Designing a minibinder against a Deinococcus DUF4440 domain-containing protein

This site asks a small binder to satisfy two kinds of chemistry at once. Leucines and valines along the target's helices and strands offer nonpolar surface, while nearby tyrosines, arginines and acidic residues need polar partners if they are to be buried. The target is a DUF4440 domain-containing protein from Deinococcus, possibly a single domain of it, and the binder has 68 residues. All structures and binding outcomes here are computed, and none has been tested by experiment.

Target sequence: MKRLLLLSLLTALTGASAQTNKPSDAQLLAGAKTFFAEYLAAHAANDGKRVASLYHDSARIIVTRQSATTGNRTLELTGAQYKKLAVSVPLTETPDRYFNVSYQVKGAFVQISAQRQSLSRGYTAPNILFVQPDAAGRFWIMAEQGVQVVK

Starting binder sequence: DDDDDDVVTTDDGKKVDISNYVKFEHPGLIIYVKEDDDDDDDGDVLVAHKDKDKPVVHKFKLPIRFKK

This is the structural model for those sequences.
Amino acid sequence: MKRLLLLSLLTALTGASAQTNKPSDAQLLAGAKTFFAEYLAAHAANDGKRVASLYHDSARIIVTRQSATTGNRTLELTGAQYKKLAVSVPLTETPDRYFNVSYQVKGAFVQISAQRQSLSRGYTAPNILFVQPDAAGRFWIMAEQGVQVVK
Amino acid sequence: DDDDDDVVTTDDGKKVDISNYVKFEHPGLIIYVKEDDDDDDDGDVLVAHKDKDKPVVHKFKLPIRFKK
């Protein structure tokens, strides 16, 4: 009789319902992958309002400018500050390419790590997003670490 | 990119000398932040489309600082 298999399916559904307090790792990973596809689509559309909508106001955005000749500089923005900039100007550019994308659950966050290629500026550098669902299940960027390389 | 020493044009047609600004790049945006010895919290920030040829910049007043 397959009642033990049905009980195992109910246990899996019970694990999924734990999402009302804390999502499972599998649910976090699936949500982060869907979120990153939206992140890429928003940038491909050059839609500053759509990009801004992905950032939590309290997010911490760190951009490191690496230069061998003038030294490194680090800019830190809140999500609220970034969103003011992003909604106030239209985004118009060739979208960056992301490759070697990986996802790692870190508690309630998912770390999305990639190599970001800026075709317009001619560099490739690491890019990291930390995303987290809210109580309604909507994912937000809570932290971002980007690198630009200046020759 | 040779824009660290140049003059940029704002969307109202005014020219701004960016020789004392640091150019940061975020996907879709260029963010110029003034490297200022002034301890004033009111920082001048210029934002442009990520367009290499002829950036048109938008001016903001935000309490933004960068770390050396």

In the starting model, the binder strand from V22 to H26 runs along the target, with K23 and E25 making backbone hydrogen bonds and F24 lying against the target's V63, R65, R73, T74 and L75. Binder L29, I31, V47, F60 and L62 gather around the target's helical L85. Every substitution is in the binder, and each design is compared with the current lead, initially this starting sequence.

The first design makes F66Y, and predicted affinity decreases. Phenylalanine rests against the target's R73 and L75, whereas tyrosine keeps only R73. The added hydroxyl finds no hydrogen-bond partner and may shift the ring off the leucine. A new backbone hydrogen bond from binder R65 to target E76 does not compensate.

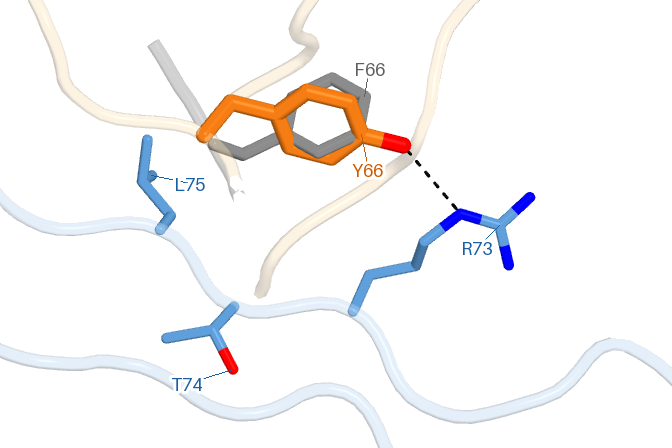
F66Y beside target R73, T74 and L75, with the old side chain in gray, the new one in orange and target residues in blue. Only one of the repeated predictions is pictured each time, with dashes for its possible hydrogen bonds; the discussion ignores those that don't recur across predictions.

Pairing V22S with P27K also lowers predicted affinity. Serine gives up most of valine's contact with target R73. Lysine reaches much farther than the loop proline, forming a salt bridge with target E144 and hydrogen bonds to Y98 and N127, but it also approaches the positive R116. Binder H26 meanwhile loses its hydrogen bond to target Y82. Charge repulsion, a looser loop or the lost valine contact could each be responsible.

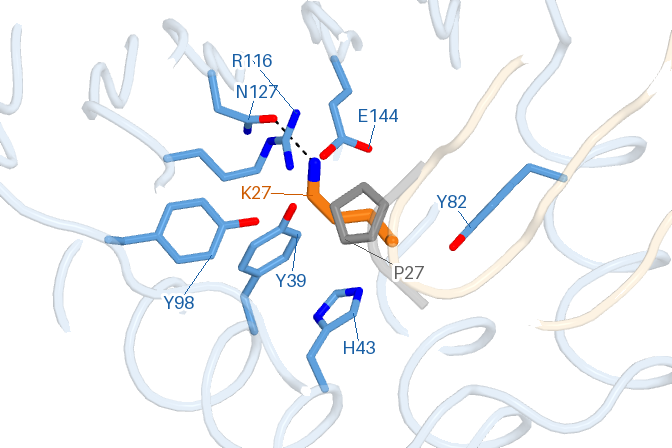
P27K among target Y39, H43, Y98, R116, N127 and E144.

With G28R and K52Y, predicted affinity decreases. The loop glycine only grazes the target, while arginine hydrogen-bonds to target N46 and the backbone of H43 and E93, and lies against L91 and P95. Position 52 stays peripheral. These added contacts may come at the cost of straining a turn suited to glycine, although the design does not separate the two substitutions.

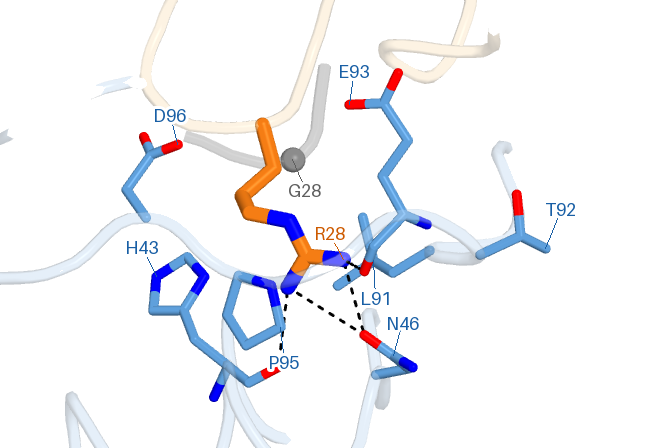
G28R with target H43, N46, L91, E93 and P95.

K67P and K68H, at the binder's C-terminus, leave predicted affinity about unchanged. Proline has no amide hydrogen to donate, and the backbone hydrogen bond to target T74 gives way to side-chain contact with that residue. H68 has no lasting partner, but the lysine it replaces had little contact either. The tail appears tolerant, and the starting sequence remains the current lead.

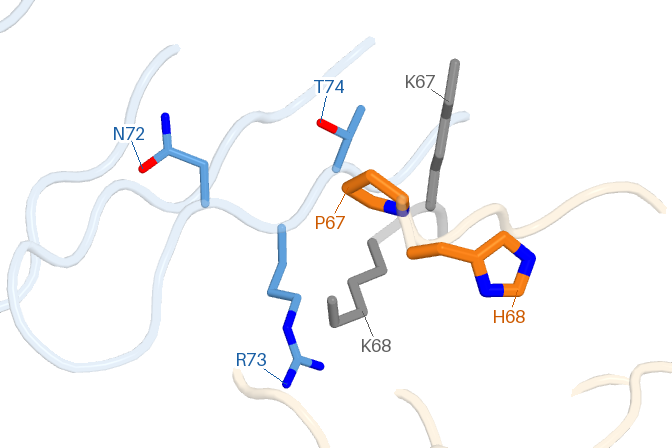
K67P and K68H near target N72, R73 and T74.

Combining H26Y, H49F and F66Y causes a large decrease in predicted affinity. The binder can no longer be placed reliably, so there are no new contacts to read. In the current lead, H26 hydrogen-bonds to target Y82 and E144, and H49 touches P90. Tyrosine may be too large for the histidine's niche at 26, but F66Y is already unfavorable alone and the blame cannot be divided.

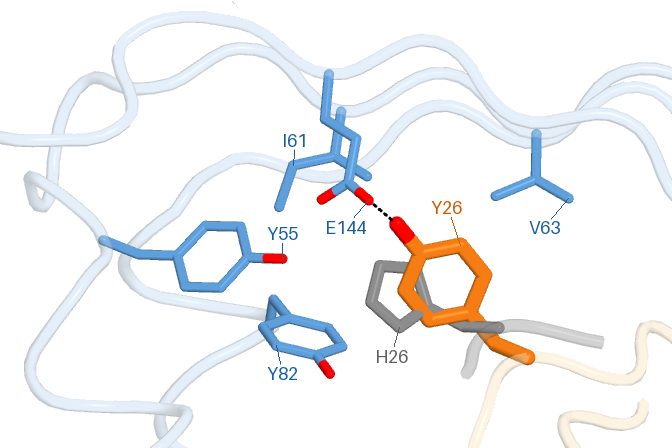
The H26Y substitution, with target Y55, I61, V63, Y82 and E144.

The next design carries I30G and F60M, and predicted affinity increases. Strand position 30 goes from brushing target R121 to having no steady contact. At strand position 60, methionine keeps target L85 and exchanges S88 for K84, perhaps because a flexible chain follows the helix better than a rigid ring. Binder H26 also gains a hydrogen bond to target Y55, and G28 a backbone bond to T92. Both substitutions are carried forward in the new lead.

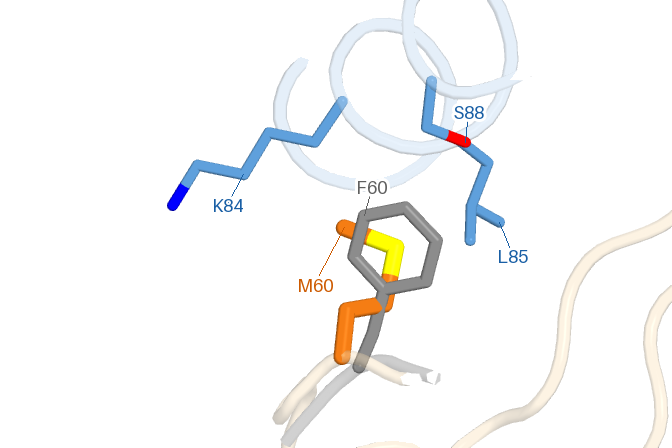
F60M against target K84, L85 and S88.

Predicted affinity holds steady with H26Q. Glutamine retains the hydrogen bond to target E144, loses those to Y55 and Y82, and nestles against V63 and Y82. A polar side chain of moderate size that reaches E144 seems sufficient at the end of this strand. The current lead keeps histidine.

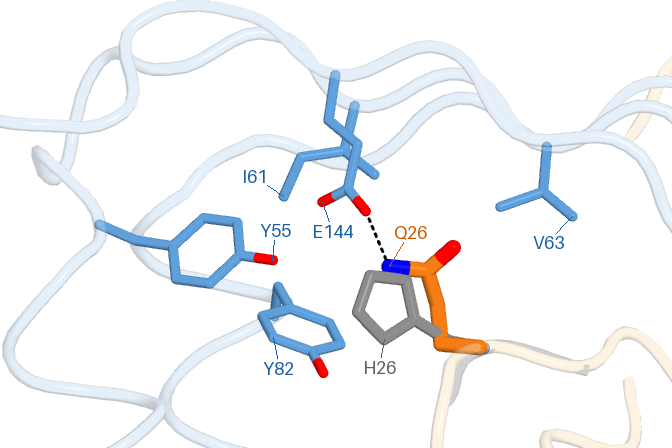
H26Q surrounded by target Y55, I61, V63, Y82 and E144.

V22I, E25R and D51Y together decrease predicted affinity sharply, and no dependable bound structure emerges. In the current lead, V22 touches target R65, E25 forms a salt bridge with R121, and D51 hydrogen-bonds to T92 and S120. Arginine at 25 would put like charges together, and tyrosine at 51 would replace a compact acceptor with a bulky ring. Either is a plausible cause, but neither is isolated.

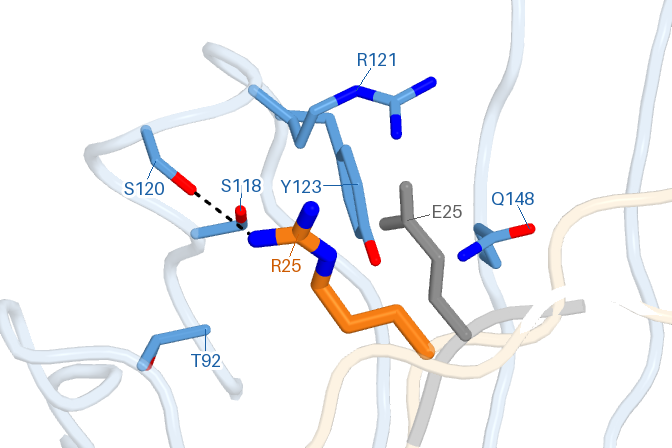
The E25R substitution, with target R121, Y123 and Q148.

L62V decreases predicted affinity. The leucine in this binder loop reaches target L85, while the shorter valine meets only Q81. The position probably needs enough length to help cover the helix's nonpolar surface.

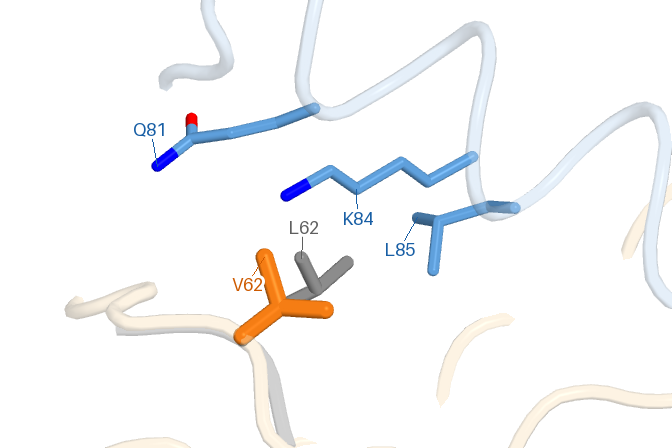
L62V beside target Q81, K84 and L85.

Predicted affinity also falls with E25L. Leucine preserves the backbone hydrogen bond to target Q148 and still lies against R121 and Q148, but cannot form the salt bridge. Binder H26 loses its bond to target Y55 as well. A bulky nonpolar group may simply be a poor match for these polar neighbors.

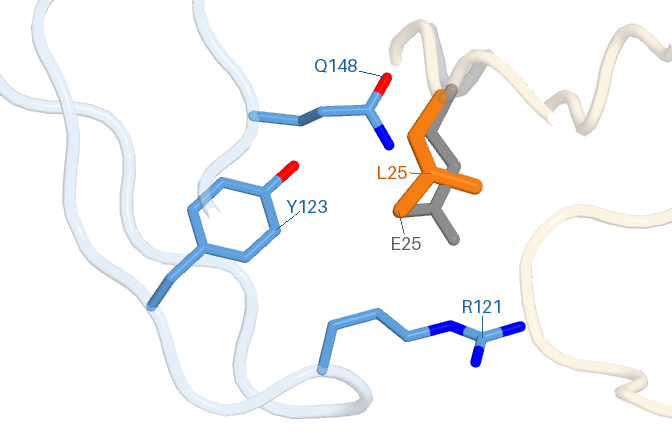
E25L near target R121, Y123 and Q148.

A design with T10P, H58V and R65K shows a decrease in predicted affinity. Binder position 10 has no steady target contact, position 58 shifts from target S88 to V89, and binder position 65 skims target L75 and E76 both before and after. These contacts do little to explain the result. Proline in the first strand could disturb the binder's own fold.

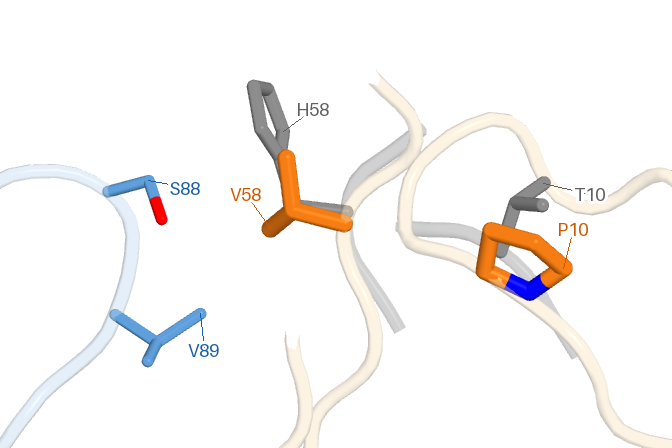
H58V and T10P, with target S88 and V89.

G28K alone brings a large decrease in predicted affinity. Lysine keeps the backbone bond to target T92 and adds hydrogen bonds to N46 and the backbone of H43 and T92, while binder K50 loses its salt bridge to target D96. As in the design containing G28R, a long cationic side chain adds contacts yet fares worse. The likely costs are burying a charge and losing glycine's backbone freedom.

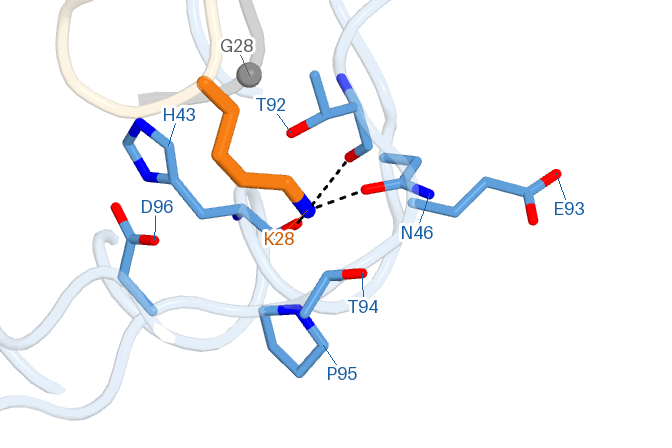
G28K among target H43, N46, T92, E93 and D96.

With L62M, predicted affinity increases. Methionine keeps leucine's contact with target L85 and extends to Q81 and K84, although binder L29 loses touch with target Y82 and A86. Together with the valine result, this suggests that reach along the helix matters at 62. This design becomes the current lead.

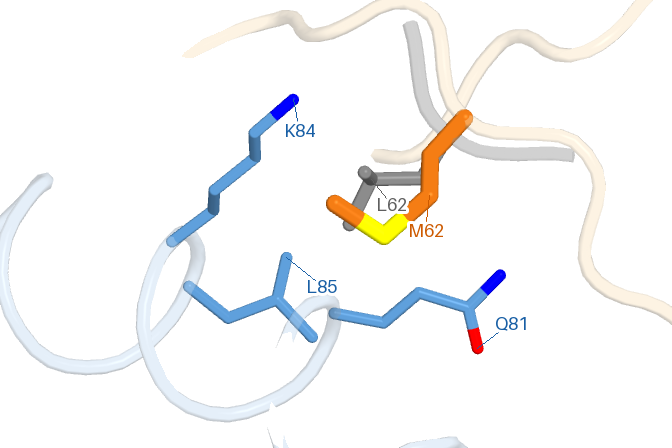
L62M against target Q81, K84 and L85.

Adding H49Y, D53G and R65K increases predicted affinity. Tyrosine at strand position 49 settles against target V89 and P90, which histidine only grazes in the preceding lead. Glycine at 53 drops a faint contact with target R121, and binder K65 remains marginal. Binder E25 also regains a hydrogen bond to target Y123. The larger ring on a nonpolar loop is the most visible explanation, but it is not tested alone. All three substitutions enter the current lead.

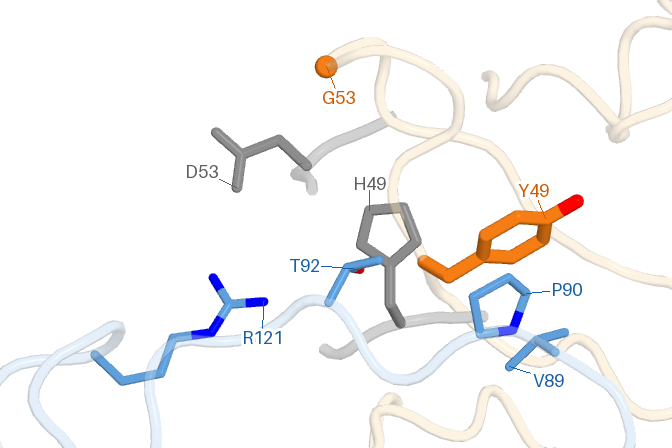
H49Y and D53G, with target V89, P90, T92 and R121.

E25S with G30I leaves predicted affinity essentially level. Serine keeps the backbone bond to target Q148 but loses the salt bridge to R121 and the hydrogen bond to Y123, while the restored isoleucine touches target E93. Unless I30 is compensating, the salt bridge is dispensable here. That would point to leucine's bulk and nonpolar character, more than the missing charge, as the trouble with E25L.

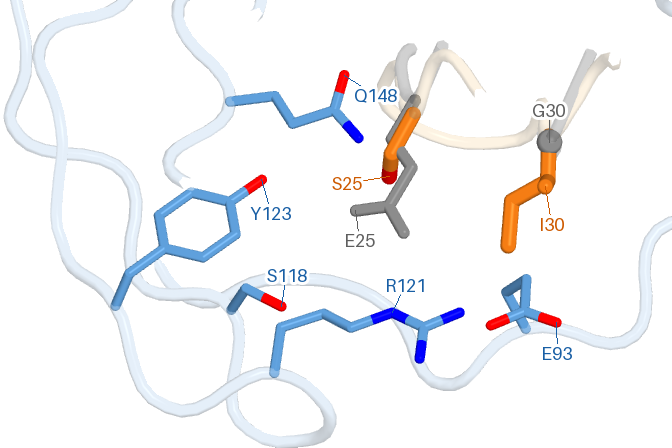
E25S and G30I near target E93, R121, Y123 and Q148.

G30I by itself makes no appreciable difference to predicted affinity. Isoleucine again meets target E93, and binder H26 loses its bond to target Y55. Compensation therefore seems an unlikely reason for the tolerance of E25S. The result also hints that F60M supplied the earlier gain, though the surrounding sequence has since changed. The current lead retains G30.

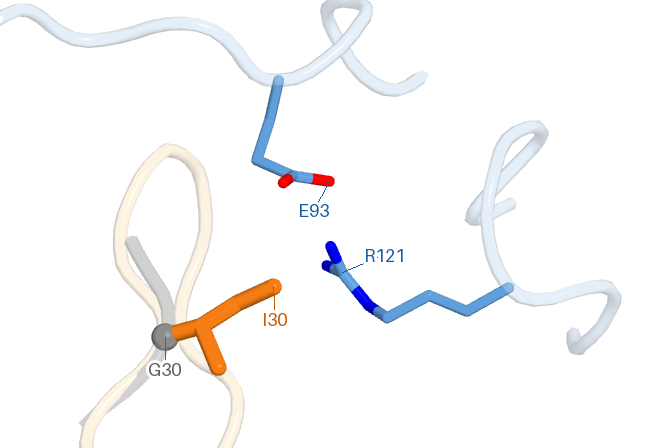
G30I with target E93 and R121.

The best design overall carries I30G, H49Y, D53G, F60M, L62M and R65K. Its predicted affinity is far higher than that of the starting binder, and its interface is modelled with confidence.

Final binder sequence: DDDDDDVVTTDDGKKVDISNYVKFEHPGLGIYVKEDDDDDDDGDVLVAYKDKGKPVVHKMKMPIKFKK

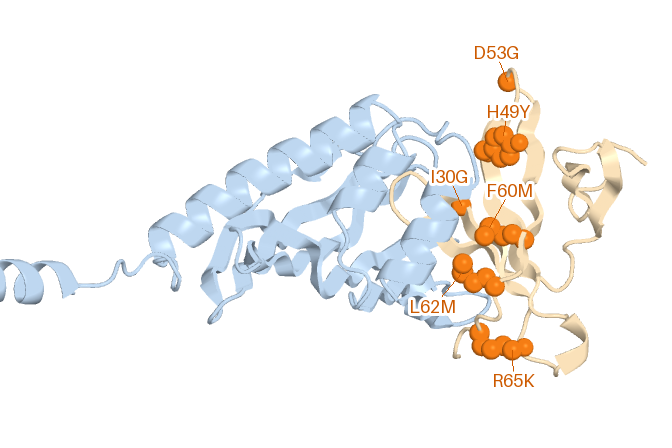
The final complex, with the target in pale blue, the binder in pale orange and side chains that differ from the start as orange spheres.

The predictions favor a binder that covers the target's surface from Q81 to P90 with nonpolar side chains of sufficient reach. Methionine at binder position 62 has the clearest support, while M60 and Y49 come from improved combinations. Binder L29, I31, V47 and H58 complete that cover, though their individual contributions are untested. On the target's strands, binder F24 and F66 lie against R73 and L75, and phenylalanine is preferred to tyrosine at 66.

The polar part of the modelled interface rests on backbone hydrogen bonds from binder positions 23 and 25 to target R65 and Q148. It accepts glutamate or serine at 25, and histidine or glutamine at 26 facing target E144. Binder position 30 and the last two residues allow some variation. The predictions favor keeping P27 and especially G28, since every design that puts a long positive side chain in this turn fares worse despite its added contacts. They also argue against leucine at 25 and a short side chain at 62 and, less certainly because they appear only in combinations, against arginine at 25, tyrosine at 26 or 51, and proline in the first strand.